# Nanobody recognition of a Sediminicola PrcB C-terminal domain-containing protein

An exposed β-strand poses a chemical problem for a binder. Its backbone donors and acceptors need precisely placed partners, while its side chains call for a mixture of nonpolar packing and polar contacts. The site considered here, on a PrcB C-terminal domain-containing protein from Sediminicola, consists of such strands and their adjoining loops.

Target sequence: MRIFLVSLLLVCLSCKSQKKGNQNNEEKVQMEKPILVMEDSYSNIDSSQISIITDQKALQKFFVQVNKTRKPGLPVPEVDFSKEMLILICAGEQQGTYEPNVTILESDDENLTINVERKLPSDSLETAISTPFFLYKMPISEKKVTIRKQ

Starting nanobody (VHH) sequence: QVQLQESGGGLVQAGGSLRLSCAASGRTFSIDITGWFRQAPGKEREFVAAISGNGRITYDADSVKGRFAISRDNAKNTVYLQMNSLKPEDTAVYYCAALLTDTSPYEDNKWDYWGQGTQVTVSS

Backbone model:
Amino acid sequence: MRIFLVSLLLVCLSCKSQKKGNQNNEEKVQMEKPILVMEDSYSNIDSSQISIITDQKALQKFFVQVNKTRKPGLPVPEVDFSKEMLILICAGEQQGTYEPNVTILESDDENLTINVERKLPSDSLETAISTPFFLYKMPISEKKVTIRKQ
Amino acid sequence: QVQLQESGGGLVQAGGSLRLSCAASGRTFSIDITGWFRQAPGKEREFVAAISGNGRITYDADSVKGRFAISRDNAKNTVYLQMNSLKPEDTAVYYCAALLTDTSPYEDNKWDYWGQGTQVTVSS
């Protein structure tokens, strides 16, 4: 049965490979999820913003902004930018719960897509205004990056 | 200090393609992000796509994902919007814009310079 399935898969792979090869322009390979390093409800940035941080200077500049109104300030995470980079998500002004779903999709050797979706809202009675931010880390990449929001 | 000139708009049938161009002149070295917005009649202007100065980072709106591609030619100071699989809902005036600061590309009130717009009409 497995030998028969392998033979059938070879024939189907040939046909599906032709179809999949022809449709591969729309194929996306979902890689691993990036790792959440830090989140907080207040960024002091009231507009929606998604960016890539690749050096310590940019990271420290962001935390200067975040920590302007804090005592004590949030600690700046330690990141080895020779191996990793960060995805910064500022959701802008929010009323209620915001939680991102972040996925990395690689379409070829030169391009990657960072897809940021808002998870379905939970029932929320929150009335507070927040400006949440999220820092994710991923392996450093030299590829061109497309940032896709919802 | 920065001038933006759009071209490439026109009439196209649904499912067709157009490529818009945005040529920048003046103090173009100060531009951090170049992008496209669109405004349909009676609608608010909405974000479409943007590209960083070195071309490494692009942004797109969910409404155009997979159909529109933004690119740039630095030697020509020109940004392109390749629009494929066009739908009647894509009918709008398309505006090129330049953003001089590293801020949110999604909100039209944050952008510093604007072109005059080019009409795109997609017939059903």

All structures and binding effects are computed, and none is measured experimentally. Numbering is sequential along each chain, with no antibody scheme applied. Residues belong to the nanobody unless labelled as the target's.

In the starting model, CDR2 and the adjacent framework pair with the backbone at target V145 and I147, while CDR3 reaches target S47, S48 and K149. Each candidate is built from and compared with the reference, the best design so far.

## The CDR2 strand and the CDR3 loop

Y59Q+Y106R is a far poorer predicted binder than the starting design. In the reference, Y59 rests against target I147 and Y106 against target K149, whereas the candidate has no reliably modelled pose. Replacing flat rings with flexible polar chains may remove useful packing, and arginine could repel the target lysine.

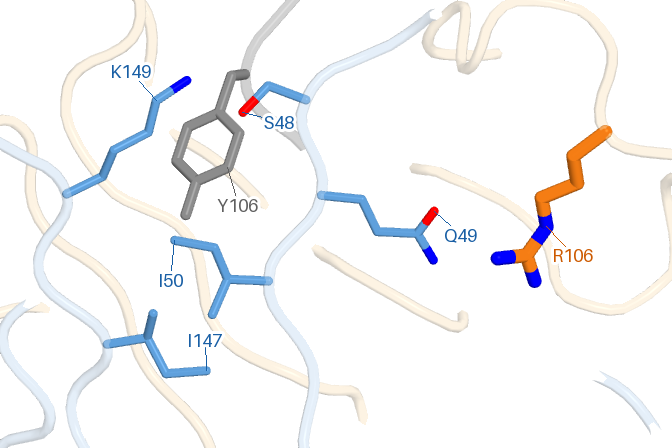
Y106R overlaid on the reference pose near target I50, I147 and K149, with the old side chain gray, the new one orange and target residues blue. Throughout, dashed lines are the polar contacts of just the one model drawn; the discussion ignores those that don't recur across predictions.

R56P+T103V+E107D is also a much poorer predicted binder, with no dependable placement on the target. Proline cannot reproduce the hydrogen bonds from R56 to the backbone of target S141 and K143, and aspartate shortens the side chain that meets target S47. T103 has no stable contact to lose. The individual effects cannot be separated.

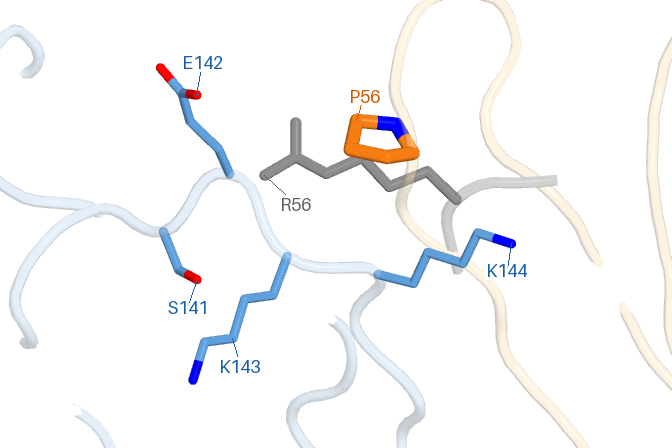
R56P beside target S141, E142, K143 and K144.

T103V+P105D is a better predicted binder and becomes the reference. Neither original residue engages the target consistently. V103 now lies against target Q49 and S51, and the D105 carboxylate accepts hydrogen bonds from target S47 and Q49. Y106 takes over from S104 in bonding to the target S48 backbone and reaches target I50, while K110 meets target S47. Together, the mutations appear to seat CDR3 more closely.

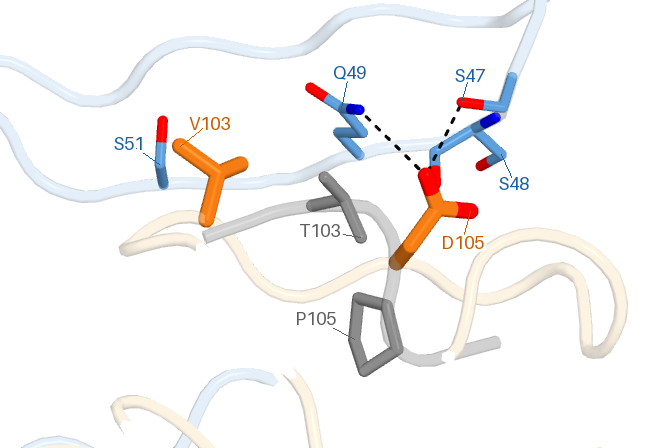
P105D and T103V with target S47, S48, Q49 and S51.

With E107D+K110Q, the nanobody is a far poorer predicted binder. Both original residues touch target S47, and K110 forms a salt bridge with target D46 that neutral glutamine cannot make. Losing these contacts might unsettle CDR3 in this background, but the candidate's pose is too uncertain to show it.

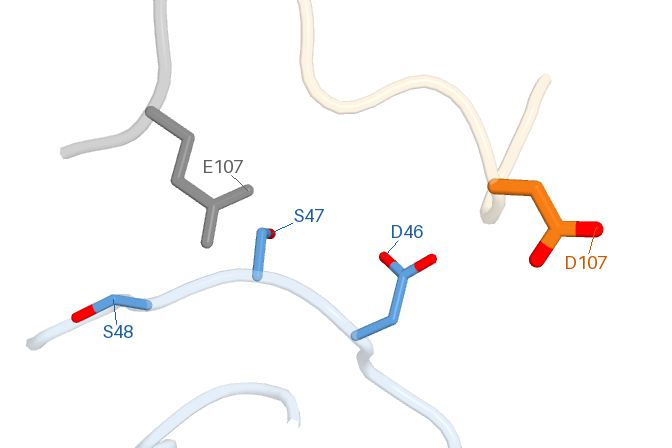
E107D overlaid on the reference pose near target D46, S47 and S48.

## Backbone pairing and its flanks

R56P+S104L+N109D is a better predicted binder, and all three mutations are carried forward. P56 gives up arginine's bonds to target S141 and K143, but rests on target K144 and keeps the backbone bond to target V145. Where S104 only grazes the surface, L104 pairs with the backbone of target I50. Position 109 has no steady contact before or after. Elsewhere, D60 gains a backbone bond to target K149 and I57 leaves target I147. Extended strand pairing plausibly outweighs the losses.

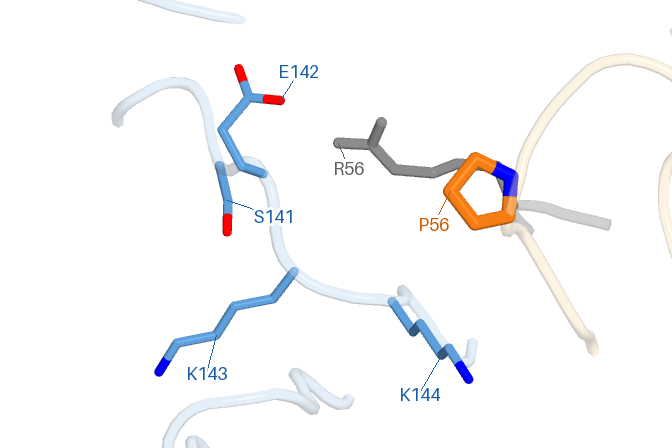
R56P and the target segment from S141 to K144.

T34I+G55R+D102E is a comparable predicted binder, so the reference stands. Unlike glycine, R55 hydrogen-bonds to the backbone of target S141 and K143. I57 regains target I147, but P56 loses its backbone bond to target V145, so the changes may cancel. Positions 34 and 102 remain without stable contacts.

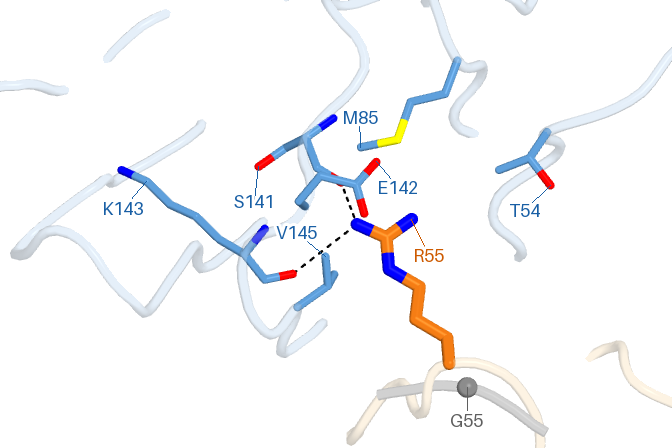
G55R among target T54, M85, S141, K143 and V145.

E107D+K110Q, applied to the present reference, is about as good a predicted binder and is not retained. D107 and Q110 both stay against target S47, although the salt bridge to target D46 disappears. The same pair is very costly in the earlier background, which suggests that added backbone pairing makes this flank more tolerant.

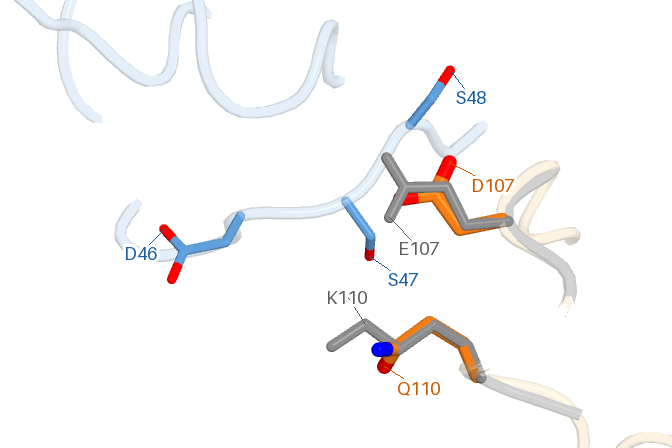
E107D and K110Q beside target D46, S47 and S48.

P56A+D105R is neither a better nor a poorer predicted binder and is set aside. A56 keeps the backbone bond to target V145 but loses target K144, and R105 merely brushes target S47 and Q49. V103 leaves target S51, and L104 loses its bond to target I50. New contacts from E107 to target S48 and from I57 to target I147 may compensate, so the D105 hydrogen bonds appear replaceable.

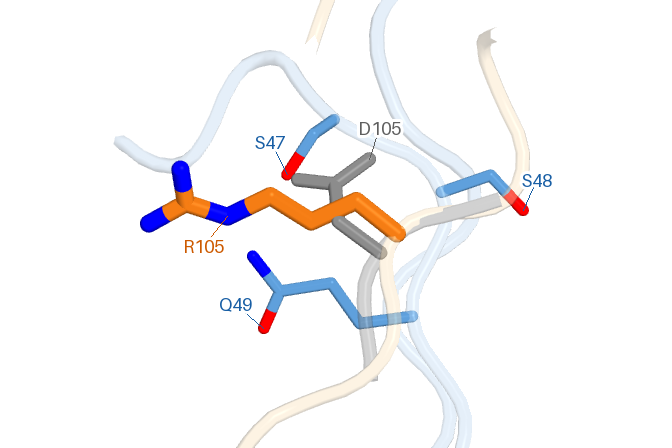
D105R with target S47, S48 and Q49.

## Side chains along the paired strands

I57Q+T58L+D105T is a much poorer predicted binder and cannot be placed with confidence. In the reference, I57 touches target I52, while T58 pairs with the backbone of target V145 and I147 and hydrogen-bonds to target T146. The mutations reverse this nonpolar and polar pattern and remove the β-branching that suits a strand. They also remove the D105 carboxylate facing target S47 and Q49, so the cause is unresolved.

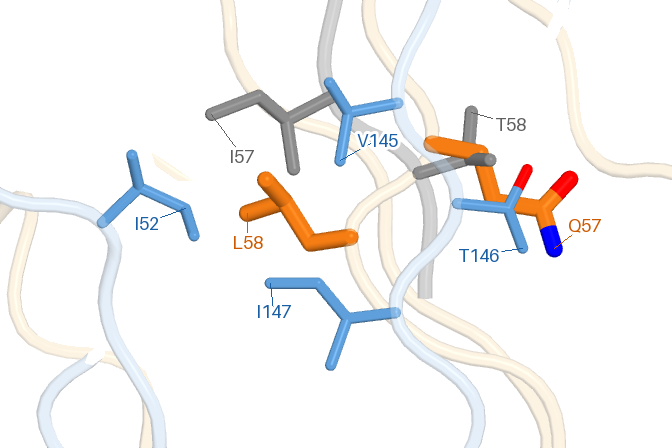
T58L and I57Q overlaid on the reference pose near target I52, V145, T146 and I147.

P56I+T58N+L104T is a poorer predicted binder. I56 and N58 preserve their backbone pairing, but lose the packing on target K144 and the bond to target T146, respectively. T104 no longer pairs with target I50. New hydrogen bonds from D62 to target Q150 and from E107 to target S48 apparently do not make up the difference.

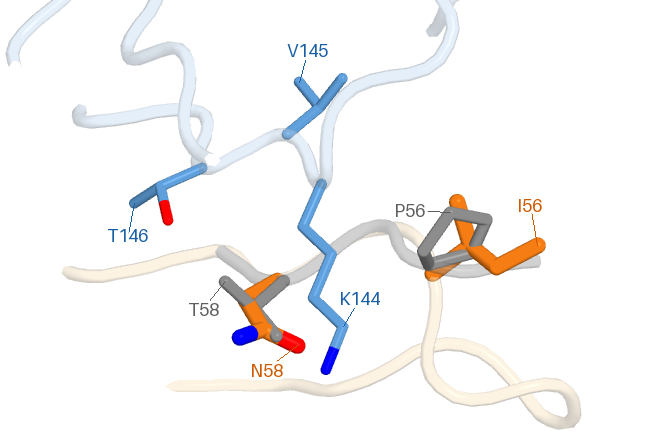
T58N and P56I beside target K144, V145 and T146.

The candidate Y59F+D105A+Y106F is a far poorer predicted binder. Both phenylalanines keep the tyrosines' contacts, while A105 loses the bonds to target S47 and Q49. E107 gains contact with target S48, but D60 stops packing against target R148, and K65 brings its like charge close to that arginine. Since another candidate tolerates losing the D105 bonds, this repulsion or the missing hydroxyls may contribute.

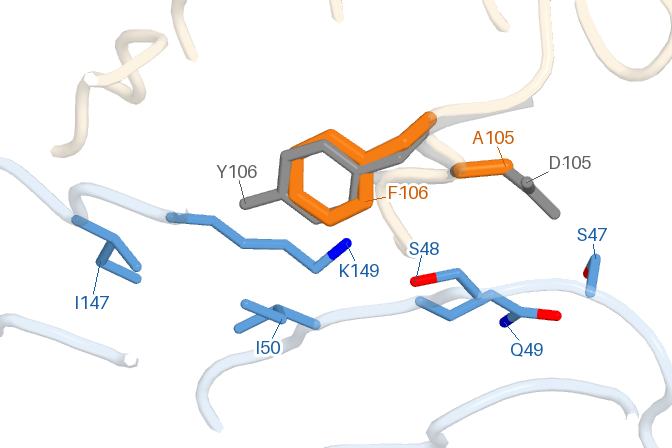
Y106F and D105A with target S47 to I50, I147 and K149.

I57V+T58Y+D105N is likewise a much poorer predicted binder. The strand slips by one residue: V57 takes over the backbone bonds to target V145 and I147, Y58 lies on target I147, and Y59 moves to target T146. P56 and D60 lose their backbone bonds to target V145 and I147, and N105 bonds only to target S47. The bulky tyrosine may favor this altered register.

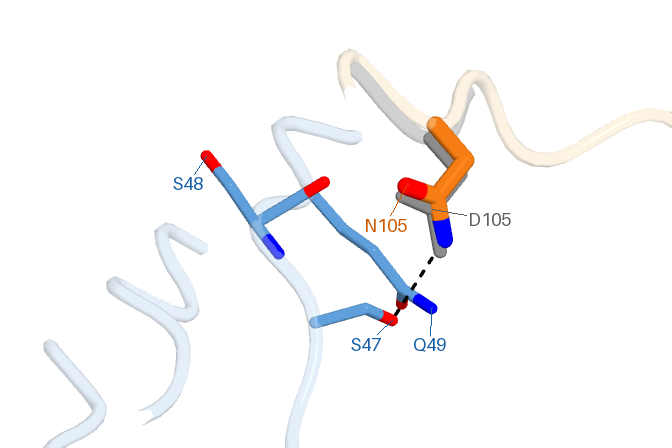
D105N beside target S47, S48 and Q49.

With V103H+Y106L+K110S, the design is a far poorer predicted binder. H103 gains a hydrogen bond to target Q49 but leaves target S51. L106 keeps its backbone bond and its contact with target K149, yet loses the ring's coverage of target S48, Q49 and I50. S110 no longer engages target D46 or S47. Reduced packing across CDR3 is a likely explanation.

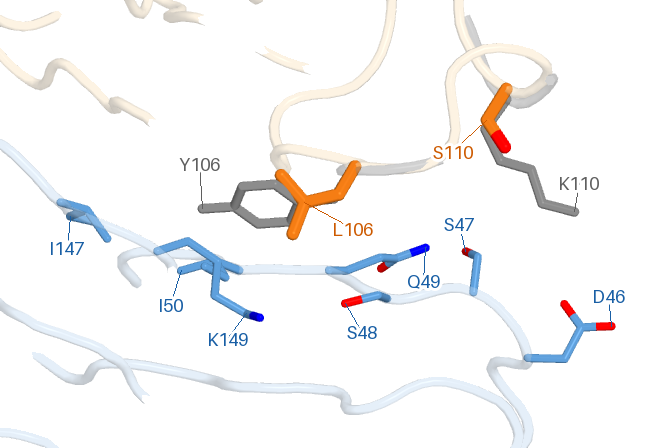
Y106L and K110S with target D46 to I50, I147 and K149.

T58D+Y59S+D105N is a much poorer predicted binder, and its bound pose is uncertain. Aspartate puts a charged, weak strand former opposite target T146, and serine is probably too small to cover target I147 as tyrosine does. Asparagine also removes the charge facing target S47 and Q49.

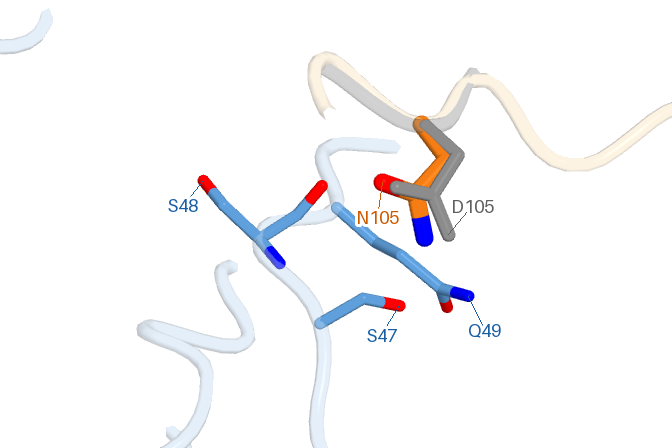
D105N overlaid on the reference pose near target S47, S48 and Q49.

T58R+Y59F+E107I, too, is a far poorer predicted binder without a trustworthy pose. A long cation replaces the threonine bonded to target T146, on a strand that already carries target K144 and R148. Repulsion is plausible, although the ring on target I147 also loses its hydroxyl and the side chain beside target S47 becomes nonpolar.

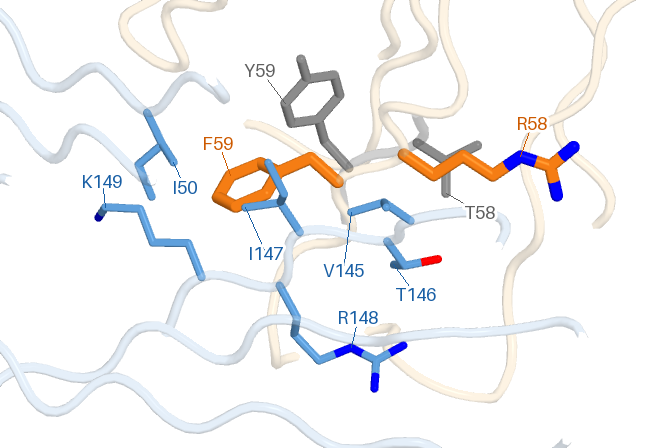
T58R and Y59F overlaid on the reference pose near target I50 and V145 to K149.

## The CDR2 turn and the CDR3 flank

G53W+G55R+K110Q is a better predicted binder and becomes the reference. Where glycine has no stable contact, R55 lies along target I52 and hydrogen-bonds to its backbone, and I57 regains target I147. Q110 stays on target S47 without the salt bridge to target D46. Position 53 has no steady contact as glycine or tryptophan. Because G55R also appears in a neutral candidate, with different partners, any benefit from it probably depends on its surroundings.

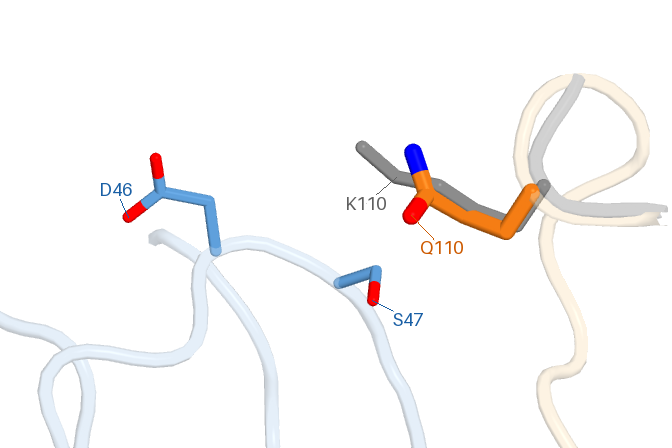
K110Q beside target D46 and S47.

I57W+Y59L+Q110N is a much poorer predicted binder, for which no reliable complex emerges. In the reference, I57 fits among target I52, V145 and I147, where tryptophan may be too large. Leucine also removes the ring on target I147, and asparagine shortens the reach toward target S47.

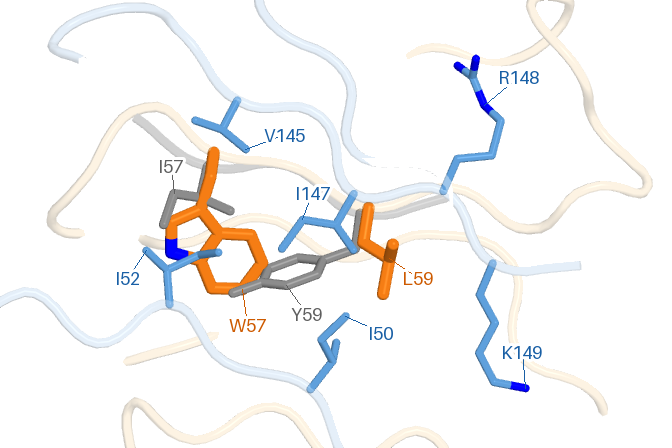
I57W and Y59L overlaid on the reference pose near target I50, I52, V145 and I147.

P56R+L104P+E107D is a poorer predicted binder. R56 keeps the backbone bond to target V145 but leaves target K144, while D107 still touches target S47. P104 loses the pairing with target I50, consistent with proline's constrained backbone and missing amide hydrogen. R55 also loses its bond to target I52, and D105 its packing against target Q49.

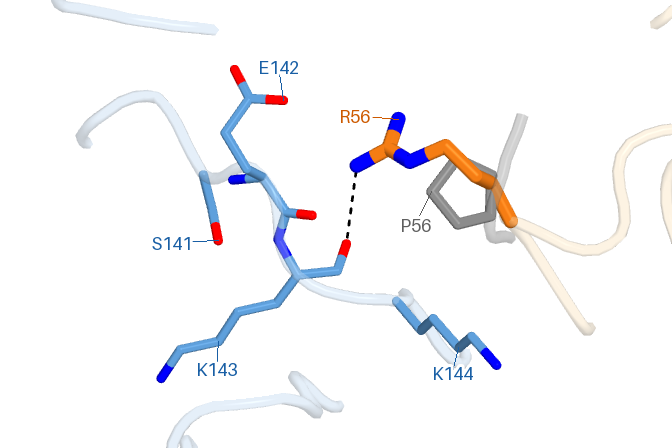
P56R with target S141, E142, K143 and K144.

## The assembled interface

The best design carries G53W+G55R+R56P+T103V+S104L+P105D+N109D+K110Q. It is a far better predicted binder than the starting nanobody, and its interface is modelled with confidence.

Final sequence: QVQLQESGGGLVQAGGSLRLSCAASGRTFSIDITGWFRQAPGKEREFVAAISWNRPITYDADSVKGRFAISRDNAKNTVYLQMNSLKPEDTAVYYCAALLTDVLDYEDDQWDYWGQGTQVTVSS

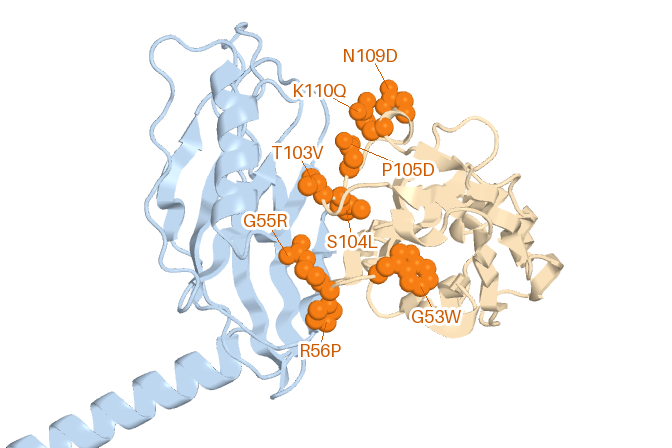
The whole final complex, with the target pale blue, the nanobody pale orange and side chains that differ from the start as orange spheres.

The predictions favor a binder that pairs its backbone with both target segments. P56, T58, D60 and D62 follow target V145 to K149, while L104 and Y106 pair with target I50 and S48. Side-chain preferences are inferences, since no candidate changes just one residue.

Along CDR2, the favored pattern is a branched nonpolar residue, isoleucine, at 57 against target I52, V145 and I147, a small hydroxyl-bearing threonine at 58 for target T146, and tyrosine at 59 over target I147. Arginine at 55 and proline at 56 add contacts in a suitable background, and an acid at 60 complements target R148. In CDR3, the models favor valine at 103, leucine at 104, a hydrogen-bonding aspartate at 105 and the broad ring of tyrosine at 106. Positions 107 and 110 tolerate some polar substitutions once the strand pairing is extended, and the salt bridge to target D46 is then dispensable.

The predictions disfavor combinations that put bulky or charged residues at 58, replace I57 or either interface tyrosine, or place threonine or proline at 104. They also favor judging each mutation in its current background, since the same change can be costly in one design and tolerated in another.